# Substitutions in an antibody Fv against a PucR family regulator

The target was a PucR family transcriptional regulator from Pseudonocardia.

Target sequence: MNGDQFDFPGLIRLGQHDGEVDTYVRYWLGPVLDADAEDGSQLVATLRAYLDCWGDYLKAARVLEIHTSTTRYRVHRIRQVLAADLSDRHAQFNLQVATHLLGYVERGRQLQR

Starting heavy chain (HC) and light chain (LC), each numbered sequentially: VH: EVQLLESGGGLVQPGGSLRLSCAASGFTFSDYRMAWVRQAPGKGLEWVSLLGRKRSVTYYADSVKGRFTISRDNSKNTLFLQMNRLRVEDTAVYFCVRAREYGYGAFELWGRGTLVTVSS VL: DIQMTQSPSTLSASVGDRVTMTCRASQTIQSRLAWYQQKPGKAPKLLIYQASKLASGIPSRFSGSGSGTEFTLTISSLQPDDVATYYCQQRQDGPTFGLGTKVEIK

Predicted complex (target, then binder):
């Protein structure tokens, strides 16, 4: 395995089977998903809004319907958990894709409780 | 002084049960993910289980799923590992471990270990 | 499971030598790798976290590098106190360890 399944263009090339989508999402978002599960937090949702709003804290806070200071705190927490540079374009793109693909994975997971 | 101290190891027959304890001191126990790691005599390290800090979120290595249960009592600063249906291959020194809060939770604080021997 | 392959399994070097050992992951783990030192009869000790960050109290002769699938631990000038087994560990998923590299003095 040469790592292609951990990059969105590689994921398209390998096909979009449920197992490969789960692996891709887990690779990019795993630490944030774990933090949310352990703490009962909404870091994944915050990351999605932050990236969709091009890093604009005020716009992301409006989307999330929370205070801007809460959004800043959560993004700080996300940076620590991922240990990733959110200004790196490759990471931004794949994280953003992963946060949107998660919606399909979560819908299936909610039915399997 | 920041430390972890394991206890409860010993000799047990295959199929038996044993409960390990780890007493933590010198830090706010409830703020940290905790783990168990084992090492068979003369062998490498093997991760066994990981326990989350705020919720009872648990993770297990495939080799112990269904047989081992990790738990914690934050009021007593104690981590536990209940080991059921023990096998000879579970023979190892068991280390209590505190994960770093950041940096992907690297295992930063280790106890001295307690020996579990599973032998008929 | 993510498999971690360490090489060499045993390494002999003289005091003062630059020592390099490697750890390879079966899939990319970004920089989610830690290095540990274990002396006989002792618990492991964290050396490096996040592939390249030195843990508190660790001498600066230790350094880590790499990302993706290939990682290196370097001891710039081997000391007698560095005789130990060194383990890498991935933190991406189910934190598995390599089998270790044993460092000996010639």
């Amino acid at each position: 395995m040469n790592g292609d399944q951990f990059d969105f263009p590689g994921l398209i090339r390998l096909g979009q089977h449920d197992g490969e989508v789960d692996t891709y999402v887990r690779y990019w978002l795993g630490p944030v998903l774990d933090a949310d599960a352990e703490d009962g937090s909404q870091l994944v949702a915050t990351l999605r809004a932050y990236l969709d709003c091009w890093g604009d804290y005020l716009k992301a806070a409006r989307v999330l319907e929370i205070h801007t200071s809460t959004t800043r705190y959560r993004v700080h927490r996300i940076r620590q958990v991922l240990a990733a540079d959110l200004s790196d374009r490759h990471a931004q793109f794949n994280l953003q894709v992963a946060t949107h693909l998660l919606g399909y994975v979560e819908r299936g997971r909610q039915l399997q409780r | 002084e920041v430390q972890l101290l394991e206890s409860g190891g010993g000799l047990v027959q295959p199929g038996g049960s044993l409960r390990l304890s780890c007493a933590a001191s010198g830090f706010t126990f409830s703020d940290y993910r905790m783990a168990w790691v084992r090492q068979a005599p003369g062998k490498g390290l093997e991760w066994v289980s990981l326990l989350g800090r705020k919720r009872s979120v648990t993770y297990y290595a495939d080799s112990v799923k269904g047989r081992f249960t990790i738990s914690r009592d934050n009021s007593k600063n104690t981590l536990f590992l209940q080991m059921n249906r023990l096998r000879v291959e579970d023979t190892a020194v068991y280390f209590c471990v505190r994960a770093r809060e950041y940096g992907y939770g690297a295992f930063e604080l280790w106890g001295r270990g307690t020996l579990v021997t599973v032998s008929s | 499971d993510i498999q971690m392959t360490q090489s060499p399994s045993t390494l002999s070097a003289s005091v003062g030598d630059r020592v390099t050992m490697t750890c390879r992951a079966s899939q990319t783990i970004q920089s989610r790798l830690a290095w540990y030192q274990q002396k006989p009869g002792k618990a492991p000790k964290l050396l490096i976290y996040q592939a390249s960050k030195l843990a508190s109290g660790i001498p600066s002769r230790f350094s880590g590098s790499g990302s993706g699938t290939e990682f290196t631990l370097t001891i710039s000038s081997l000391q007698p106190d560095d005789v130990a087994t060194y383990y890498c560990q991935q933190r991406q998923d189910g934190p598995t360890f390599g089998l270790g590299t044993k460092v000996e003095i010639k």

All structures and binding changes described here were computed by a prediction model, and none was measured in the lab.

## Design 1: HC G52I, Y102N and Y104I

HC G52I enlarged a glycine in CDR-H2, while Y102N and Y104I removed aromatic rings from CDR-H3. The original residues' contacts were unknown, because the starting Fv, the first baseline, could not be placed reliably on the target. Predicted affinity decreased relative to that baseline. The variant's placement was also uncertain, leaving no structural explanation.

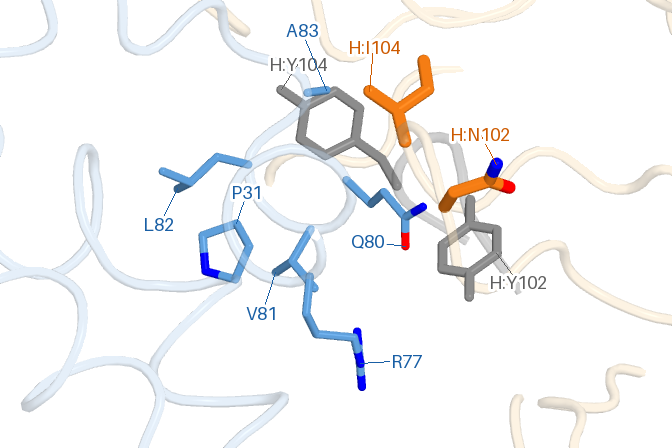
HC Y104I and Y102N are shown with target Pro31, Arg77 and Gln80 to Ala83, with old side chains gray, new ones orange and target residues blue. These views use one predicted model apiece and draw its polar contacts as dashes; the description keeps to bonds found in a majority of the models.

## Design 2: HC Y104F and LC Q30E

HC Y104F removed a hydroxyl, and LC Q30E put a negative charge in CDR-L1. The pair left the modelled hold on the target looser than the baseline's. No dependable binding geometry emerged to show why.

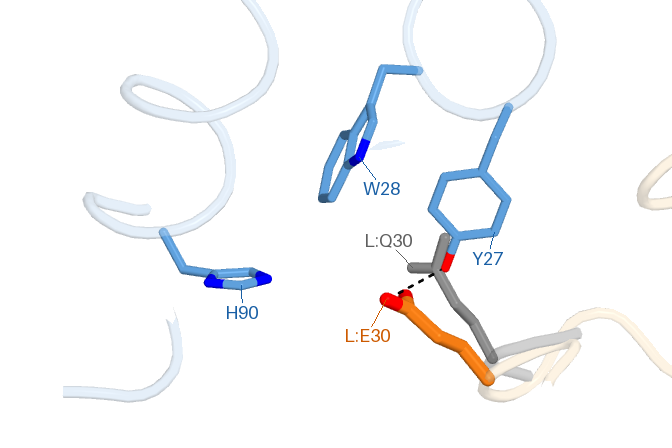
LC Q30E appears with target Tyr27, Trp28 and His90, with the old binder laid onto the new pose.

## Design 3: HC Y59F and LC R32I

HC Y59F took a hydroxyl from CDR-H2, and LC R32I exchanged a CDR-L1 charge for a branched hydrocarbon. Swapped into the baseline, they impaired predicted binding. The complex remained too uncertain to interpret.

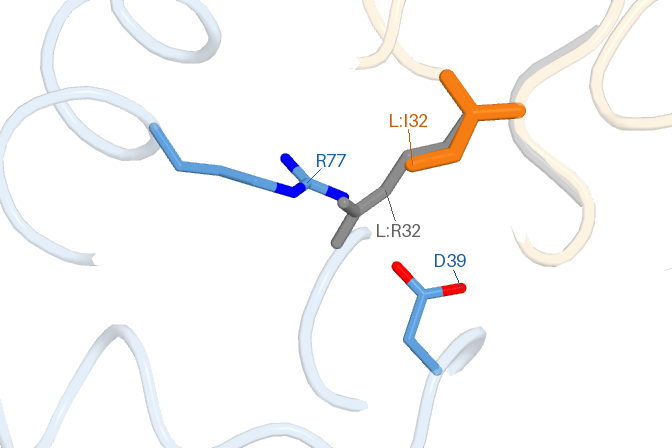
LC R32I is drawn with target Asp39 and Arg77, with the old binder superimposed on the new pose.

## Design 4: HC K54R and Y102S

HC K54R kept a positive charge in CDR-H2, while Y102S replaced a large ring with a small polar group. Computed affinity fell below the baseline's. Without trustworthy contacts, the cause stayed open.

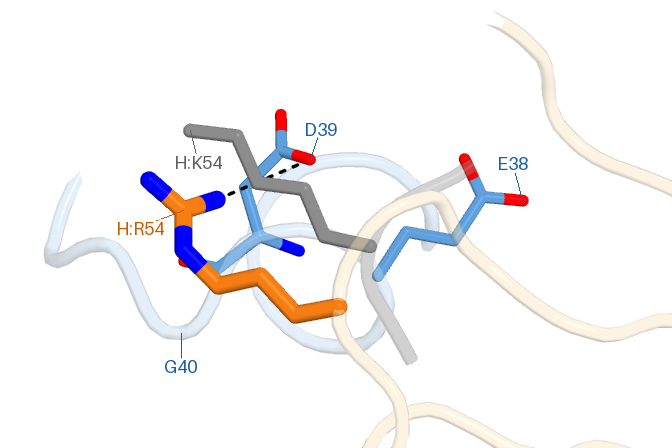
HC K54R is shown with target Glu38, Asp39 and Gly40.

## Design 5: HC Y104L and LC R32I

HC Y104L and LC R32I put an aliphatic side chain on each chain. They loosened the predicted grip compared with the baseline. The added hydrophobic groups did not settle the Fv on a definite site.

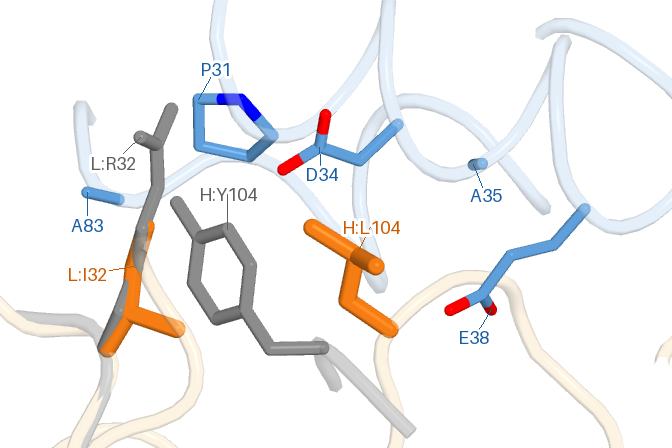
HC Y104L and LC R32I appear with target Pro31, Asp34, Glu38 and Ala83, with the old binder overlaid on the new pose.

## Design 6: HC K54R and LC R32S

HC K54R returned alongside LC R32S, which replaced a long, charged side chain with a short, neutral one. The combination weakened modelled binding. Its orientation was again unresolved, and the starting Fv remained the baseline.

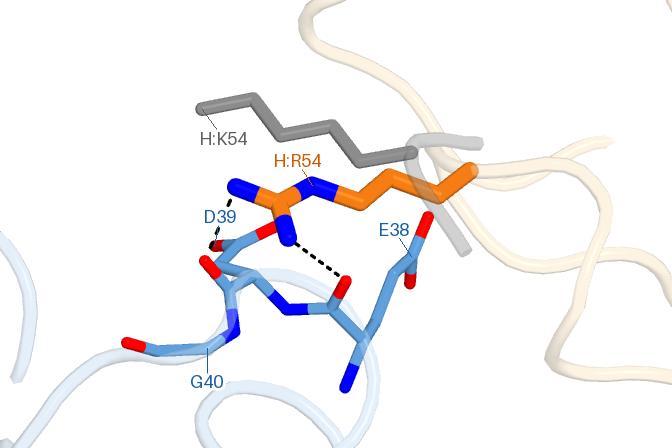
HC K54R is drawn with target Glu38 through Gly40.

## Design 7: HC E101D and Y104R

In CDR-H3, HC E101D shortened an acidic side chain and Y104R introduced a positive charge. Neither old residue had assignable contacts. Predicted affinity increased greatly, and this design became the baseline.

An interface could now be read. HC Asp101 formed a salt bridge with target Arg77, and HC Arg104 lay against target Gln80 and Ala83. The shorter acid may have positioned its charge better, while arginine offered a long, flexible packing surface, but their contributions could not be separated.

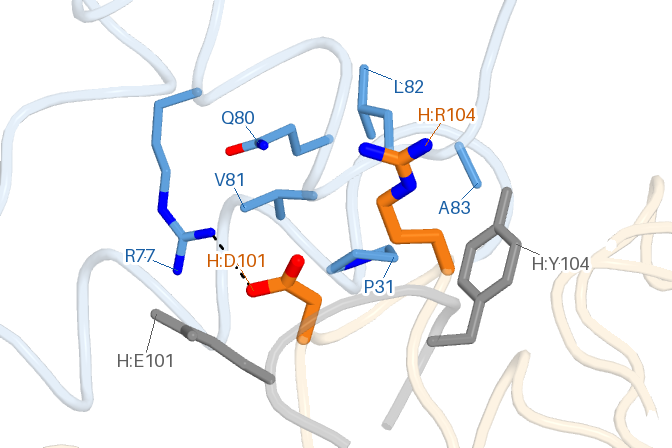
HC Y104R and E101D are shown with target Pro31, Arg77 and Gln80 to Ala83.

## Design 8: HC Y102R and LC T28D

HC Y102R replaced a tyrosine that nestled among target Pro31, Asp34, Ala35, Glu38 and Val81 and hydrogen-bonded to Glu38. LC T28D replaced a threonine that touched target Gly3, Phe6 and Tyr27 and hydrogen-bonded to Tyr27.

The computed hold became far looser than the baseline's, and the Fv no longer had a reliable placement. Charged groups plausibly suited these partly nonpolar surfaces poorly.

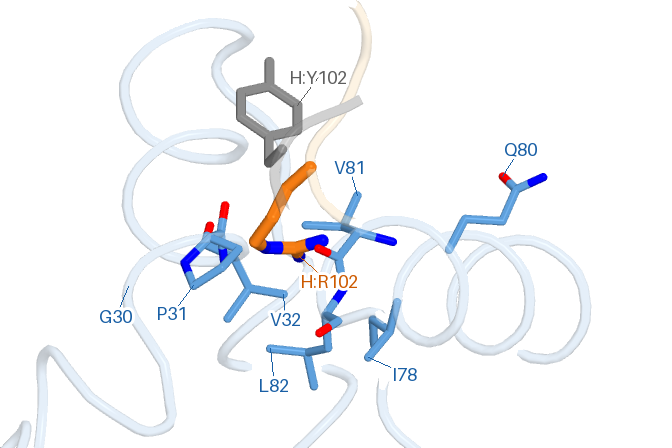
HC Y102R appears with target Pro31, Gln80 and Val81, with the variant laid onto the earlier pose.

## Design 9: HC R53K and Y59D

HC R53K changed an arginine that formed a salt bridge with target Asp39 but sat near the like charge of target Arg77. HC Y59D removed a ring resting on target Asp34 and Glu38, with a hydrogen bond to the latter. Introduced into the baseline, they severely impaired predicted binding.

HC Lys53 kept both charge interactions, whereas HC Asp59 made no lasting contact. Packing also vanished between HC Lys54 and target Asp39, and between LC Thr28 and target Gly3. Trading a tyrosine for an acid beside an acidic patch seemed the likelier cause.

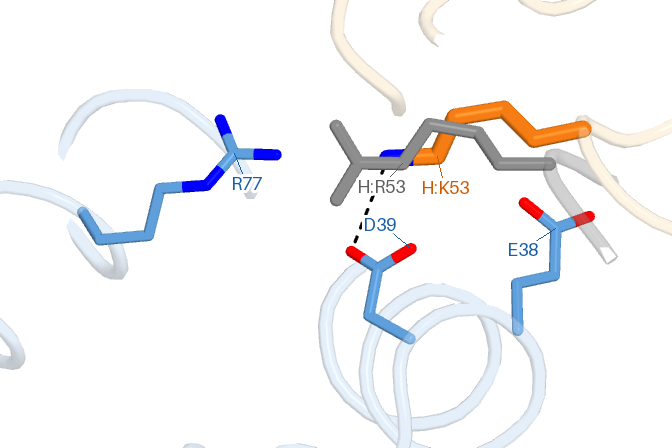
HC R53K is drawn with target Glu38, Asp39 and Arg77.

## Design 10: HC V57G and Y102L, LC T28P

HC V57G removed a side chain touching target Glu38. HC Y102L replaced the ring lying among target Pro31, Glu38, Val81 and their neighbours, and LC T28P replaced the threonine bonded to target Tyr27. Modelled affinity dropped far below the baseline's.

No credible arrangement remained. Lost packing, lost hydroxyls and altered loop flexibility from glycine and proline could all have contributed.

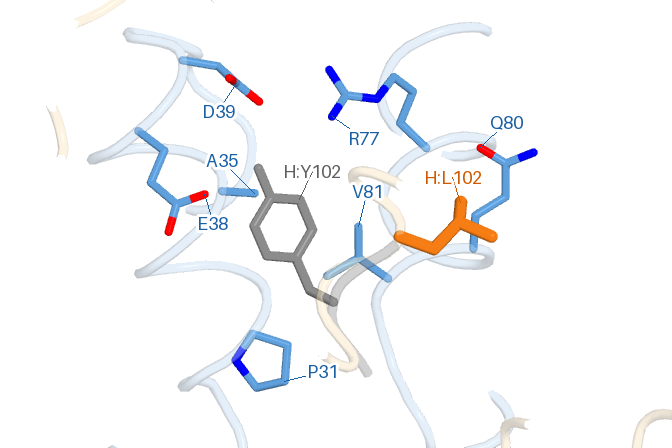
HC Y102L is shown with target Pro31, Ala35, Glu38, Arg77 and Val81.

## Design 11: LC T28H, Q30I and A55Q

LC T28H changed the threonine against target Gly3, Phe6 and Tyr27. LC Q30I replaced a glutamine that touched target Tyr27 and hydrogen-bonded to its backbone, and LC A55Q altered a position without stable target contact. Together they tightened the predicted hold, and all three entered the baseline.

LC His28 rested on target Tyr27, LC Ile30 reached target Tyr27, Trp28 and Ala84, and LC Gln55 remained unengaged. LC Arg32 gained a hydrogen bond to the target Trp28 backbone. Meanwhile, HC Tyr59 lost its packing against target Asp34, as did HC Arg104 against target Gln80 and Ala83. Isoleucine's fit to a hydrophobic patch may have outweighed those losses, although it was never tested alone.

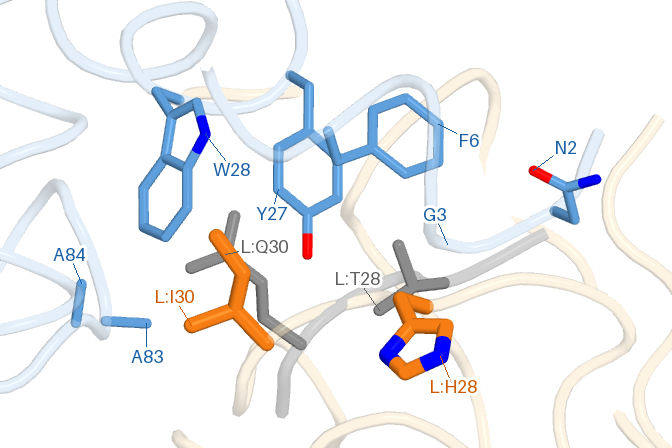
LC T28H and Q30I appear with target Phe6, Tyr27, Trp28 and Ala84.

## Design 12: HC R33N and R53N, LC Q50Y

HC R33N and R53N removed arginines that formed salt bridges with target Glu38 and Asp39, respectively. LC Q50Y replaced a glutamine that hydrogen-bonded to the target Gln80 backbone and leaned on target Ala83.

These substitutions sharply weakened computed binding against the baseline, and the docking became uncertain. Withdrawing positive charge from the acidic patch was a plausible cause, though the bulkier tyrosine may also have fitted badly.

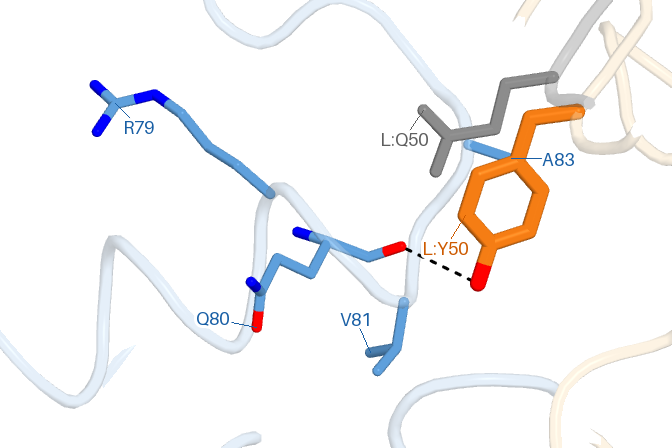
LC Q50Y is drawn with target Arg79, Gln80, Val81 and Ala83.

## Design 13: HC R33N and G103R

HC R33N again removed a charged partner of target Glu38, while HC G103R enlarged a glycine that only grazed target Pro31. Predicted affinity decreased steeply relative to the baseline.

HC Asn33 scarcely reached target Glu38, and HC Tyr59 lost its hydrogen bond and packing there. HC Arg103 formed a salt bridge with target Asp34 but approached the positive target Arg26. New packing appeared for HC Arg104 against target Gly30 and Pro31, and for LC His28 against target Phe6. These gains apparently could not replace the network around target Glu38.

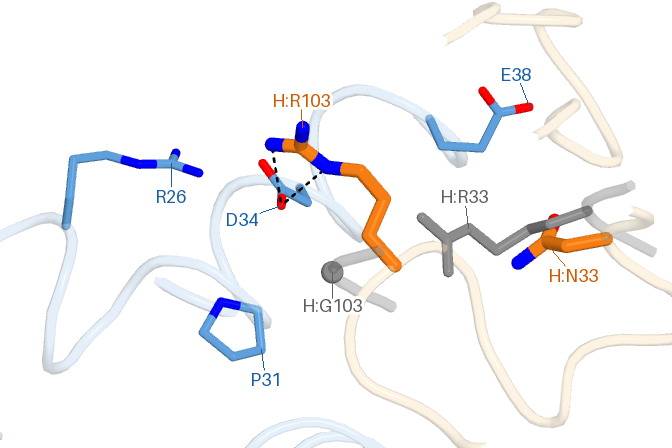
HC G103R and R33N are shown with target Arg26, Pro31, Asp34 and Glu38.

## Design 14: HC R53G and LC S31K

HC R53G removed the side chain that packed and paired with target Asp39 while lying close to target Arg77. LC S31K changed a serine that brushed target Ala83. The modelled hold was tighter than the baseline's, and both substitutions were carried forward.

HC Gly53 only skimmed target Glu38 and Asp39, and LC Lys31 stayed marginal. Nearby, however, HC Arg33 gained a salt bridge with target Asp39. HC Lys54 traded its packing on that aspartate for backbone hydrogen bonds to it and to the target Glu38 backbone. Glycine may have relieved repulsion from target Arg77 and let the loop settle, a reminder that a substitution can act through its neighbours. A contribution from LC Lys31 could not be excluded.

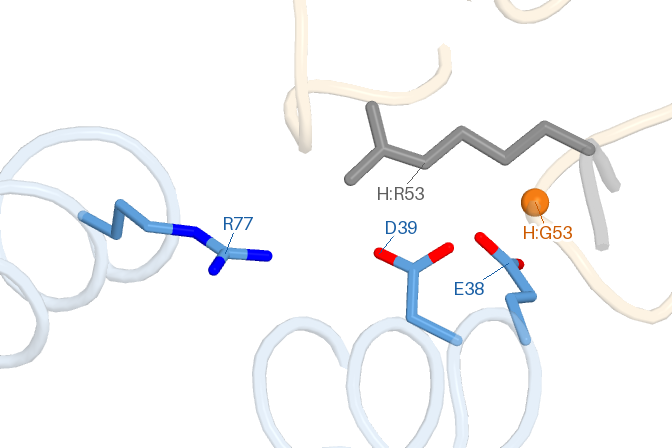
HC R53G appears with target Glu38, Asp39 and Arg77.

## Design 15: HC G52E and Y59F

HC G52E replaced a glycine in faint contact with target Glu38, and HC Y59F altered the tyrosine that packed against and hydrogen-bonded to the same glutamate. Swapped into the baseline, they greatly impaired predicted binding.

The model could no longer place the Fv with confidence. Crowding, repulsion between acids and loss of the tyrosine hydroxyl were all reasonable suspects.

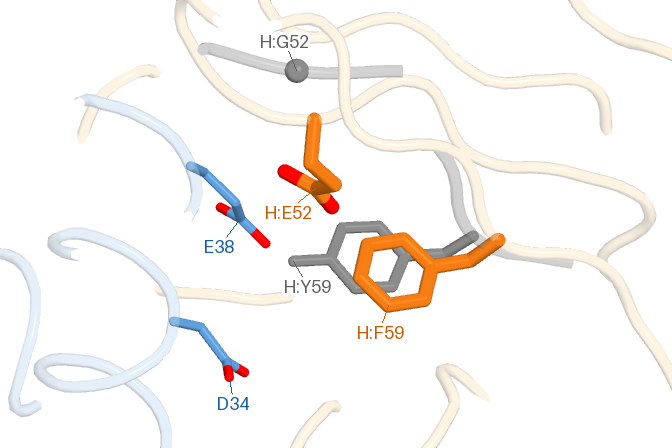
HC Y59F and G52E are drawn with target Asp34 and Glu38.

## Design 16: HC R55Y and LC R32D

HC R55Y changed an arginine that lay on target Glu38 and hydrogen-bonded to the target backbone at Ala37 and Glu38. LC R32D replaced one that touched target Pro31 and bonded to the backbone of target Tyr27, Trp28 and Leu82. Computed affinity fell far below the baseline's.

The new contacts could not be established. Aspartate's side chain cannot normally donate hydrogen bonds to backbone carbonyls as arginine's does, which may explain part of the loss.

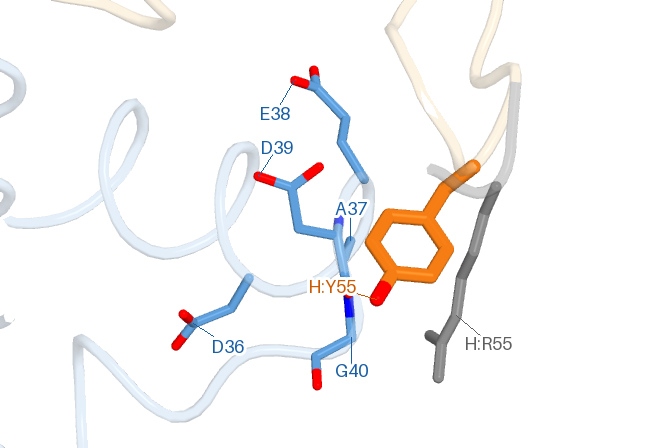
HC R55Y is shown with target Asp36 through Gly40, with the variant superimposed on the earlier pose.

## Design 17: LC R32G and Q50E

LC R32G removed the same arginine bridging target Tyr27, Trp28 and Leu82. LC Q50E turned the amide bonded to the target Gln80 backbone into an acid. They left the predicted grip much looser than the baseline's.

The Fv shifted, with LC Gly32 making no persistent contact and LC Glu50 hardly meeting target Ala83. HC Arg104 gained a hydrogen bond to the target Leu82 backbone, but HC Arg33, LC Ile30 and LC Arg91 lost their links to target Asp39, Ala84 and Gln80, respectively. The missing hydrogen-bond donors had probably helped to orient both chains.

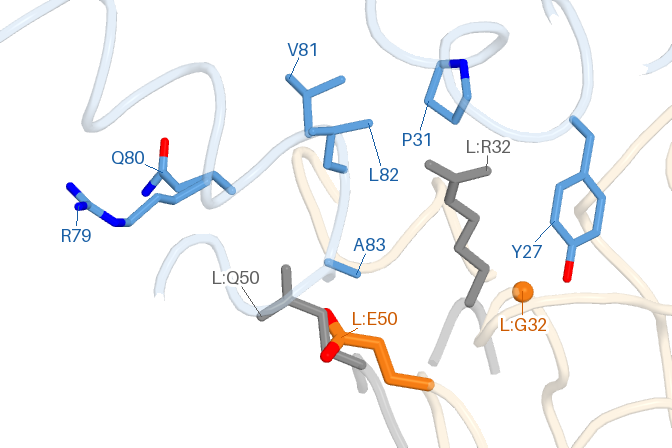
LC R32G and Q50E appear with target Tyr27, Pro31 and Arg79 to Ala83.

## Design 18: HC K54E and R55S, LC I30T

HC K54E and R55S changed residues that hydrogen-bonded along target Ala37 to Asp39, largely through backbone atoms. LC I30T replaced the isoleucine against target Tyr27, Trp28 and Ala84. Modelled binding suffered heavily compared with the baseline, and no well-defined complex remained.

Although the backbone groups were still present, a more negative loop may have been repelled by the acidic patch. Threonine also offered less hydrophobic surface.

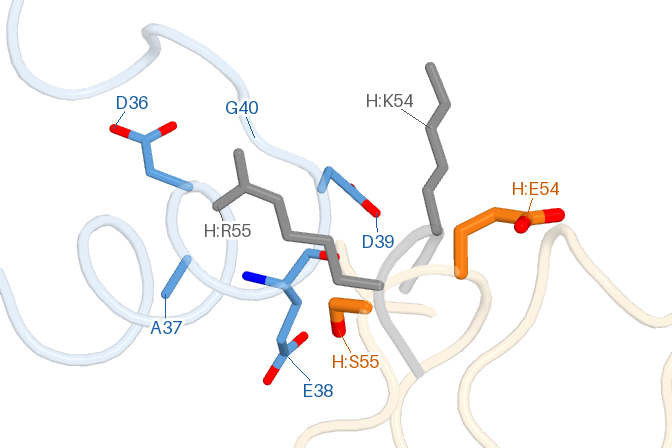
HC R55S and K54E are drawn with target Asp36 through Gly40, with the variant overlaid on the earlier pose.

## The final design

Design 14 was the best overall, carrying HC R53G, E101D and Y104R with LC T28H, Q30I, S31K and A55Q. Its predicted binding was far better than the starting Fv's, although the interface was modelled with only moderate confidence.

Final sequences: VH: EVQLLESGGGLVQPGGSLRLSCAASGFTFSDYRMAWVRQAPGKGLEWVSLLGGKRSVTYYADSVKGRFTISRDNSKNTLFLQMNRLRVEDTAVYFCVRARDYGRGAFELWGRGTLVTVSS VL: DIQMTQSPSTLSASVGDRVTMTCRASQHIIKRLAWYQQKPGKAPKLLIYQASKLQSGIPSRFSGSGSGTEFTLTISSLQPDDVATYYCQQRQDGPTFGLGTKVEIK

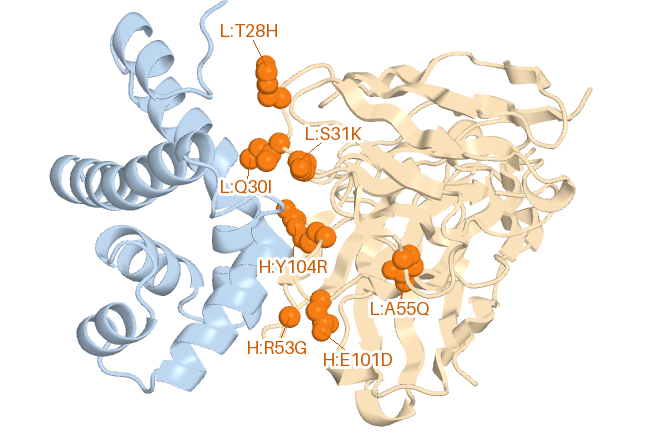
The whole final complex is shown with the target pale blue, the binder pale orange and the side chains that differ from the start as orange spheres.

## What the predictions favored against this target

At the acidic patch of target Asp34, Glu38 and Asp39, the predictions favored positive charges and hydrogen-bond donors. In the final model, HC Arg33 paired with target Glu38 and Asp39, and HC Arg104 now paired with target Asp34 and Glu38 despite the nearby target Arg26. HC Val57 and Tyr59 packed against target Glu38, with the tyrosine also hydrogen-bonding, while HC Lys54 and Arg55 bonded to its backbone. Glycine at HC 52 and 53 seemed to leave room for this approach.

The less polar surfaces favored rings and hydrophobic side chains: HC Tyr102 finished against target Val81 and Arg77, LC His28 against target Phe6 and Tyr27, and LC Ile30 against target Tyr27, Trp28 and Ala84. The target backbone at Arg26 to Trp28 and Gln80 to Leu82 suited long hydrogen-bond donors, supplied by LC Arg32, Gln50, Arg91 and Gln92.

The predictions argued against adding acids to CDR-H2 or replacing HC Arg33, Tyr59 or Tyr102, or LC Arg32 or Gln50. Because every design combined substitutions, these preferences were inferences from recurring outcomes and modelled contacts.